# Substitutions in a minibinder against a GNAT acetyltransferase

The starting design is a 91-residue minibinder that lays three strands and nearby loops against its target, a GNAT family acetyltransferase from Tepidamorphaceae. All structures and outcomes here are computed predictions, untested by experiment.

Target: MSHSAPREGVIRRVLATERQDFRDHLLRLGRESRRTRFGGSVSDAYVAAHAERVFEGDALVYGWFLDGIIRAAAELHPIGHRLKATAEAAFSVEEPWQDGGVGSALLGRIMRSARNRGISRLVLSCLPDNVRMQRIANKHGARLEWQEGDVIGSINPPLPTPLSMWRELLDESHGFLTVLFDPLRPSRPLEAAE

Starting design: GRRRYYLVRVRLRLRDTDDPTRVYTLVVSEDELAELKDGDEPDPENVVRFLRRRTKIEPPANARPLDDGVDVDLDNVRVAILELDDDDDDD

Structure prediction before any mutation:
């Protein structure tokens, strides 16, 4: 067996037409993974409703796709006033791939997106006992503040530069081209017309 | 401008439901922060009333609206408040 896996995951934007794939990812989360993602015990119905609603607003969803299946995701939710551009980031990684660097890679992608969208403060939602998320946040320079038995992580993304804006444009185009020109993608209707 | 804004994180529990925990992360103005308090401290009843109104008018992206019909355990309402930096400095 090769030690270098022939399959590498790809991080890219999850499209609104892929909302069912995102829903299925969240539904595969076990009880503890849901608790750390949502801050408490949540039902399948709650999770499914969240997945549908996330594409109805201004949130951005990035997925880590392994063999065409979302196995981890990050959500960027704008929550700030126009003058205080703040967003909340939330992460979910399916258990077999936890502790493998995917969460950190997703945070890195979210930070680049936030930078190029003028978000001045990125807030991370984590439980006090979610040591994995806290470590990932610290690795990316977050300030962790403990208030009332909660942990609030915040990161100030750097200001955008012309280079970073060109890189974001290219990343958006590459994700689009990957969707259009992936001959290994299963042939299924995008709108679930079946 | 010297408008002050606050990050408010509310963790509460619902009674008699399969998914009892709700977590809300909001940015509020100083006037809105005052609505959450009774005196100097957050008041659970004021917080819940505010959330029911706020999430109905402006549904949160990362949480389900707090419907008027759900029963909140007022003994399990936790509020964290963090003042957001004033970015209008002359730096």
């Amino acid at each position: 067996m090769s030690h270098s896996a022939p399959r590498e995951g790809v991080i890219r934007r999850v499209l609104a037409t892929e909302r069912q794939d995102f829903r299925d990812h969240l539904l595969r989360l076990g009880r503890e993974s849901r608790r750390t993602r949502f801050g408490g015990s949540v039902s399948d119905a709650y999770v499914a409703a969240h997945a549908e609603r996330v594409f109805e607003g201004d949130a951005l969803v990035y997925g880590w796709f392994l063999d065409g299946i979302i196995r981890a995701a990050a959500e960027l939710h704008p929550i700030g006033h126009r003058l205080k551009a703040t967003a909340e980031a939330a992460f979910s990684v399916e258990e077999p791939w936890q502790d493998g660097g995917v969460g950190s890679a997703l945070l890195g992608r979210i930070m680049r997106s936030a930078r190029n969208r003028g978000i001045s403060r990125l807030v991370l939602s984590c439980l006090p006992d979610n040591v994995r998320m806290q470590r990932i946040a610290n690795k990316h320079g977050a300030r962790l503040e403990w208030q009332e038995g909660d942990v609030i992580g915040s990161i100030n993304p750097p200001l955008p530069t012309p280079l970073s804006m060109w890189r974001e444009l290219l990343d958006e185009s590459h994700g689009f081209l990957t969707v259009l020109f992936d001959p290994l993608r299963p042939s299924r209707p995008l709108e679930a017309a079946e | 401008g010297r408008r002050r804004y606050y990050l408010v994180r509310v963790r509460l529990r619902l009674r008699d439901t399969d998914d009892p925990t709700r977590v809300y992360t909001l940015v509020v103005s100083e006037d809105e922060l005052a609505e959450l308090k009774d005196g100097d401290e957050p008041d659970p009843e004021n917080v819940v009333r505010f959330l029911r109104r706020r999430t109905k008018i402006e549904p949160p992206a990362n949480a389900r609206p707090l419907d008027d019909g759900v029963d909140v355990d007022l003994d399990n309402v936790r509020v964290a408040i963090l003042e957001l930096d004033d970015d209008d400095d002359d730096d």

On strand 1, binder Arg9 and Arg11 reach acidic target side chains. Strand 2 meets the loops around target Gly40 and Gly80, while strand 3 runs beside target Gln147. Residues belong to the binder unless marked as the target's. Each mutant is compared with the parent sequence, the best design so far.

## Alanine 80 to threonine

Problem: Ala80, on strand 3, rests against target Gln147. What does threonine do here?

Solution: The modelled interaction is about the same, and the parent sequence stays. Thr80 adds contact with target Ile152, but Ile81 loses its backbone hydrogen bond to target Gln147, perhaps offsetting the gain.

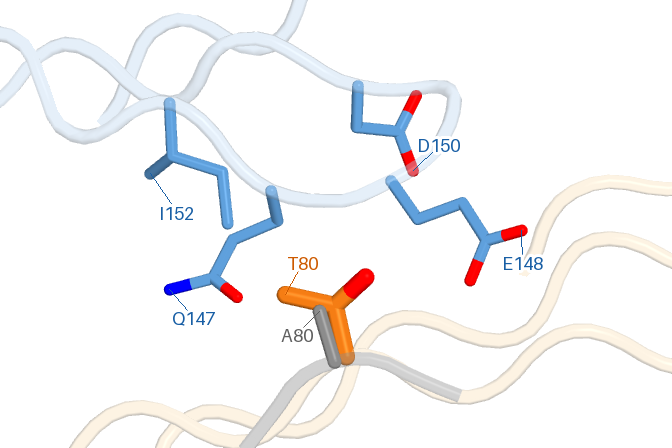
Alanine 80 (gray) to threonine (orange), with target Gln147 and Ile152 (blue). Throughout, dashed lines are the polar contacts of just the one model drawn; a bond that most other predictions lack is treated as absent in the text.

## Leucine 7 to threonine, arginine 11 to leucine, alanine 61 to leucine

Problem: Leu7 touches target Val123, Arg11 bonds to target Asp150 and the Gly39 backbone, and loop residue Ala61 meets target His77. How does this mutant fare?

Solution: The modelled interaction gets far weaker, with no reliable placement. Leucine cannot reproduce Arg11's polar bonds, though any of the substitutions could be responsible.

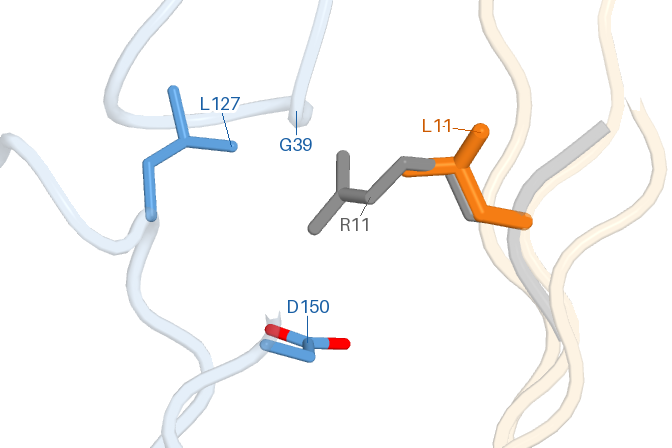
Arginine 11 to leucine, overlaid on the parent's pose, near target Gly39 and Asp150.

## Arginine 9 to leucine, arginine 22 to phenylalanine

Problem: Arg9 forms salt bridges with target Glu88 and Asp150, while Arg22, on strand 2, touches target Tyr46. What if both become hydrophobic?

Solution: The pair is expected to hurt greatly, and the binder's position becomes uncertain. Leaving two acids without Arg9's charge is a plausible cause.

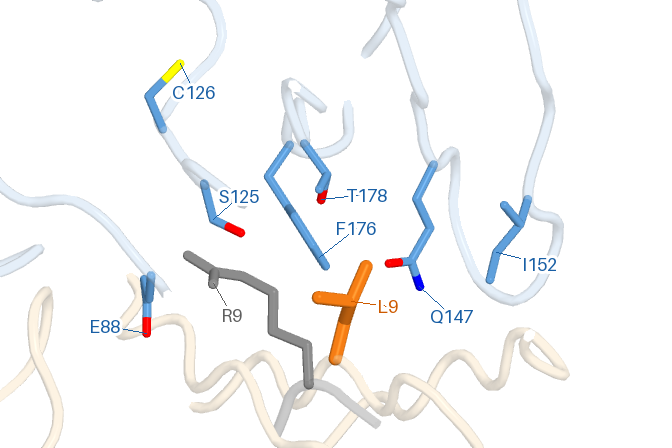
Arginine 9 to leucine, near target Glu88 and Ser125.

## Alanine 63 to tyrosine

Problem: Loop residue Ala63 only grazes target Tyr46 and Arg53. What follows from a large, polar aromatic?

Solution: The modelled interaction gets stronger, and this mutant becomes the parent sequence. Tyr63 hydrogen-bonds to target Glu88, and Asp86 gains a salt bridge with target Lys84. These probably outweigh losses such as Arg9's hydrogen bond to target Ser125.

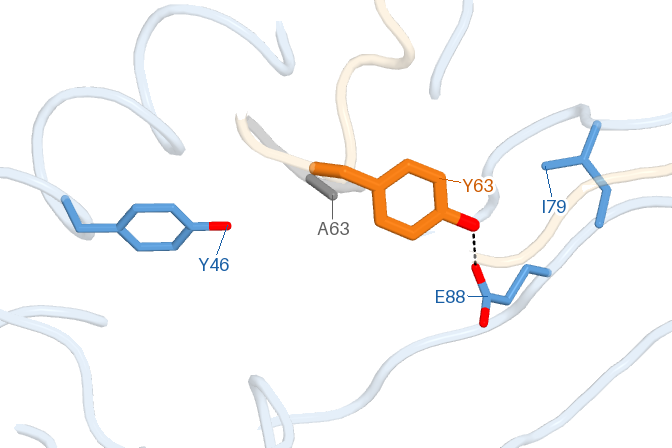
Alanine 63 to tyrosine, with target Tyr46, Ile79 and Glu88.

## Leucine 7 to glutamine, aspartate 19 to tyrosine, aspartate 85 to glutamate

Problem: Leu7 contacts target Val123. In the loops, Asp19 hydrogen-bonds to target Ser43, and Asp85's backbone to target Arg121. What happens when all three change?

Solution: Predicted binding is much weaker, without a dependable pose. Glutamine may suit a hydrophobic contact poorly, or tyrosine may disrupt Asp19's bonds.

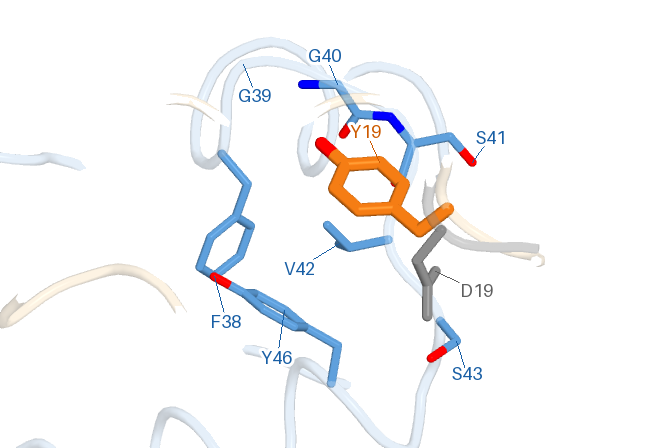
Aspartate 19 to tyrosine, overlaid on the parent's pose, near target Ser43 and Tyr46.

## Threonine 21 to valine

Problem: Thr21, on strand 2, lies against target Gly40. Does its hydroxyl matter?

Solution: The prediction hardly moves, so threonine stays. Similarly shaped valine makes the same contact, suggesting the hydroxyl contributes little.

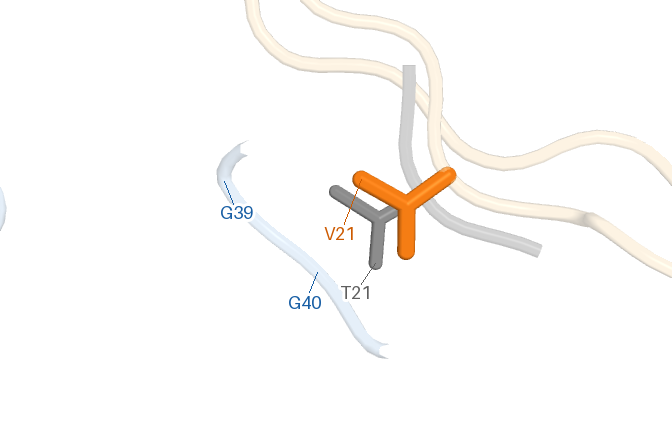
Threonine 21 to valine, beside target Gly39 and Gly40.

## Arginine 11 to glutamine, arginine 64 to tyrosine, valine 79 to lysine

Problem: Arg11 pairs with target Asp150, loop residue Arg64 leans on target Tyr46, and Val79, on strand 3, brushes target Glu148. What does rearranging these charges do?

Solution: It is expected to hurt badly, and no convincing complex emerges. Losing Arg11's salt bridge is a reasonable suspect, though its effect is not isolated.

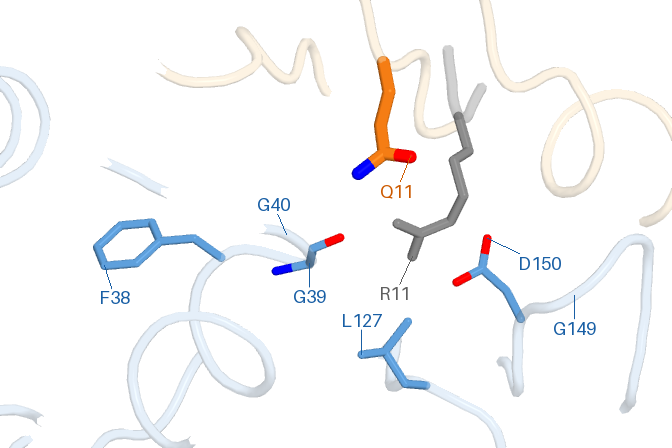
Arginine 11 to glutamine, overlaid on the parent's pose, near target Gly39 and Asp150.

## Arginine 9 to histidine, valine 28 to leucine, arginine 64 to alanine

Problem: Arg9 bridges target Glu88 and Asp150, Val28 on strand 2 skims target His81, and Arg64 contacts target Tyr46. How does this combination compare?

Solution: The modelled interaction weakens sharply, leaving the pose unresolved. Histidine, shorter and mostly neutral, probably cannot serve both acids, although the other substitutions may contribute.

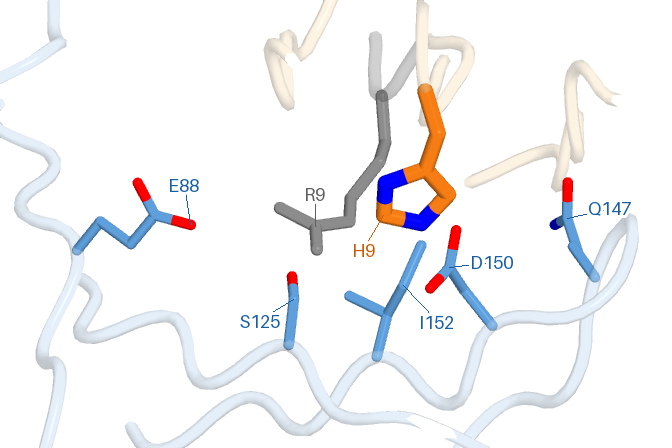
Arginine 9 to histidine, overlaid on the parent's pose, near target Glu88 and Asp150.

## Arginine 9 to lysine

Problem: Arg9 lies against target Ser125 while engaging both acids. Is lysine equivalent?

Solution: This substitution is expected to hurt, so arginine stays. Lys9 keeps the bridge to target Asp150 and bonds to the backbone of target Cys126, but loses target Glu88. Asp86's salt bridge also goes. Arginine's broad, forked tip seems better at spanning two acids.

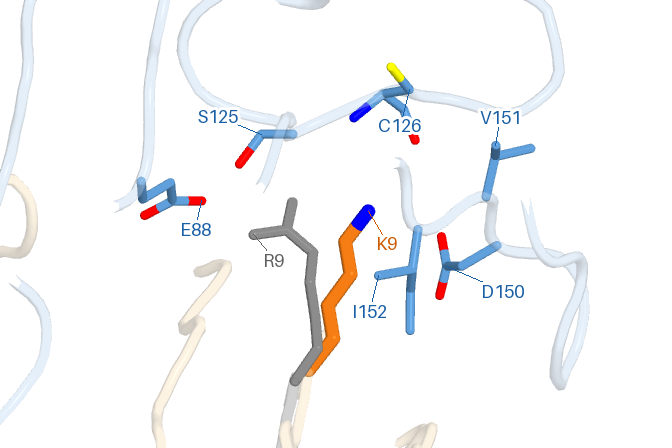
Arginine 9 to lysine, with target Glu88, Cys126 and Asp150.

## Valine 27 to alanine, tyrosine 63 to aspartate, alanine 80 to lysine

Problem: Val27, on strand 2, nestles among target Ile79, Gly80, His81 and Thr86. Tyr63 bonds to target Glu88, and Ala80 touches target Gln147. What comes of replacing them?

Solution: A far weaker modelled interaction results, with no trustworthy placement. Alanine may underfill Val27's niche, and aspartate may repel target Glu88.

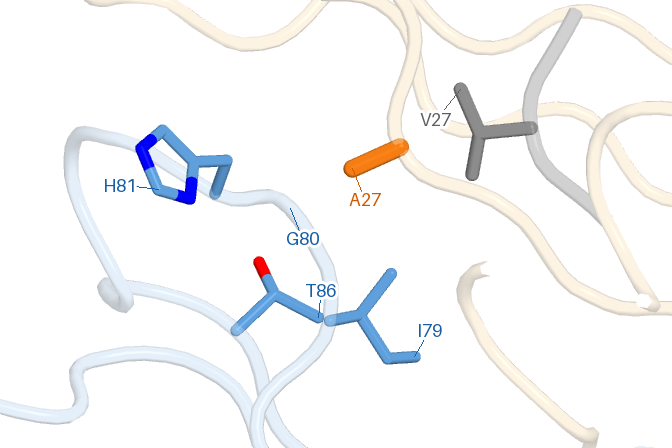
Valine 27 to alanine, among target Ile79, Gly80, His81 and Thr86.

## Alanine 61 to serine, arginine 64 to proline

Problem: Ala61's backbone now bonds to target Arg53, and Arg64 rests on target Tyr46. How does their loop respond?

Solution: Together the substitutions are expected to help, and both join the parent sequence. Ser61 hydrogen-bonds to target His77, while Pro64 sits against target Tyr46 and Arg53. Asn62 and Tyr63 gain backbone hydrogen bonds to target His77 and Arg53, respectively. Proline may steady the loop, but neither substitution can take sole credit.

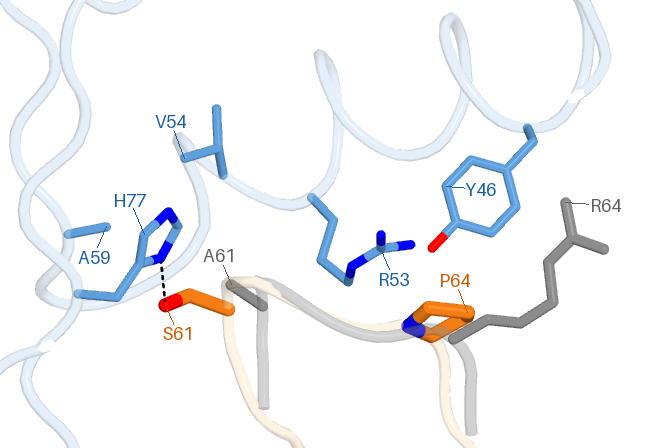
Alanine 61 to serine and arginine 64 to proline, with target Tyr46, Arg53 and His77.

## Arginine 53 to glutamate

Problem: The binder's own Arg53, on helix 2, has no lasting target contact. What does reversing its charge do?

Solution: Predicted binding is essentially unchanged, and the substitution is not kept. Glutamate finds no steady partner either, which likely explains the result.

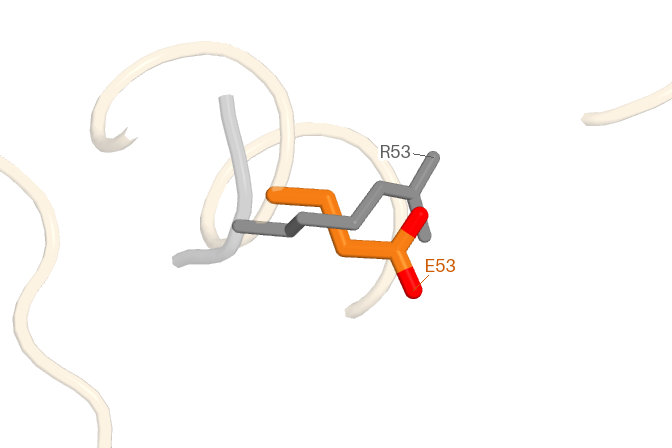
Binder arginine 53 to glutamate, with no target residue close enough to draw.

## Threonine 21 to valine, tyrosine 63 to alanine, aspartate 85 to glutamate

Problem: Thr21 touches target Gly40, Tyr63 bonds to target Arg53 and Glu88, and Asp85 now just brushes target Arg121. What is the net effect?

Solution: The modelled interaction gets stronger, making this the parent sequence. Val21 keeps the glycine contact, while Ala63 gives up tyrosine's bonds. Glu85 gains a salt bridge with target Arg143 and backbone hydrogen bonds with target Lys84 and Arg121. Its longer reach may help, and the remodelled loop may no longer need tyrosine, but these effects are not separated.

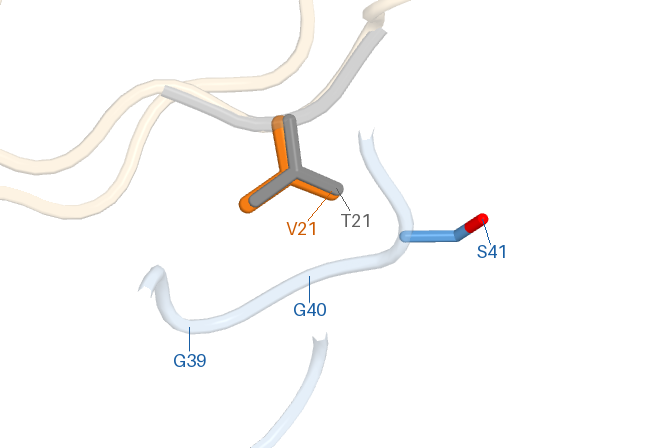
Threonine 21 to valine, beside target Gly39, Gly40 and Ser41.

## Glutamate 85 to glutamine

Problem: Glu85 engages target Lys84, Arg121 and Arg143. What happens without its charge?

Solution: The modelled interaction holds roughly level, and glutamate stays. Gln85 loses those bonds and only grazes target Lys84 and Arg121, so they seem insufficient to explain the preceding gain.

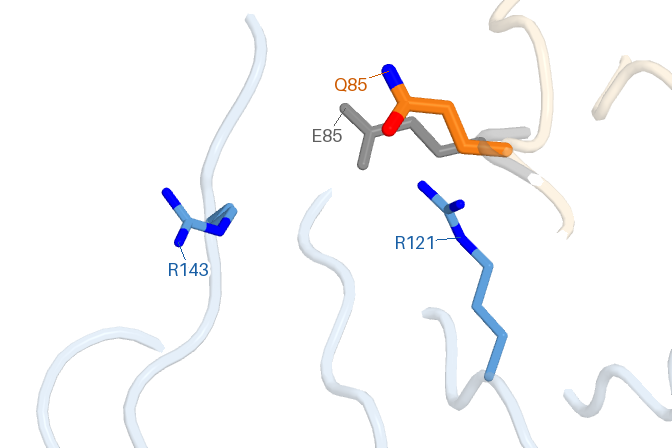
Glutamate 85 to glutamine, near target Arg121 and Arg143.

## Arginine 22 to phenylalanine, proline 60 to leucine, alanine 80 to methionine

Problem: Arg22 lightly touches target Tyr46, loop residue Pro60 skims target Arg53, and Ala80 meets target Gln147. How do these hydrophobic replacements fare?

Solution: They are expected to hurt severely. Leu60 contacts target His77 and Glu88, and Met80 adds target Ile152, but Phe22 finds no stable partner. The binder shifts and Asp19 loses its hold on target Ser43 and Tyr46, possibly costing more than the new packing provides.

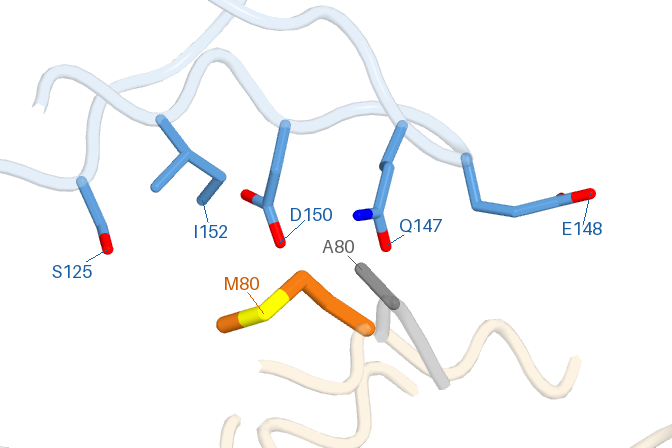
Alanine 80 to methionine, with target Gln147 and Ile152.

## Alanine 63 to leucine

Problem: Ala63 again makes only glancing contact with target Tyr46 and Arg53. What does leucine bring?

Solution: The modelled interaction gets weaker, so alanine stays. Leu63 engages no more closely, and Pro64 loses target Tyr46, despite gains along the strands. Bulk without tyrosine's hydrogen bond may disturb the loop.

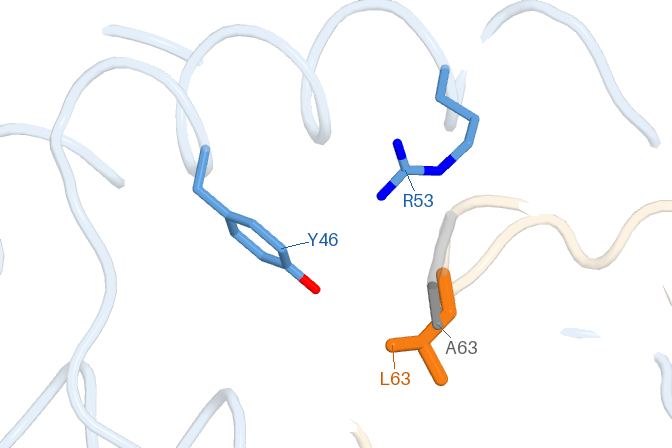
Alanine 63 to leucine, near target Tyr46 and Arg53.

## What the target wants

The best design carries threonine 21 to valine, alanine 61 to serine, arginine 64 to proline and aspartate 85 to glutamate. Its modelled interaction is far stronger than the starting design's, and its interface is confidently predicted.

Final design: GRRRYYLVRVRLRLRDTDDPVRVYTLVVSEDELAELKDGDEPDPENVVRFLRRRTKIEPPSNAPPLDDGVDVDLDNVRVAILELEDDDDDD

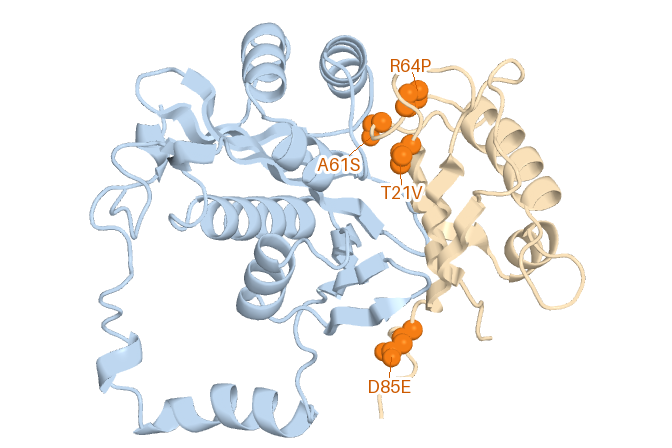
The final complex, with the target pale blue, the binder pale orange and substituted side chains as orange spheres.

The predictions favor arginine at binder position 9, spanning target Glu88 and Asp150, where even lysine falls short. They also favor Ser61 and Pro64 together, offering a hydroxyl to target His77 and a compact ring to target Tyr46 and Arg53.

Less directly, combined substitutions support keeping positive Arg11 beside target Asp150, hydrogen-bonding Asp19 beside target Ser43, and hydrophobic Leu7 and Val27. Position 21 accepts threonine or valine, position 80 alanine or threonine, and position 85 glutamate or glutamine. Position 63 suits alanine or tyrosine, depending on context. The predictions argue against leucine there, and against trading the strand 1 salt bridges for hydrophobic bulk.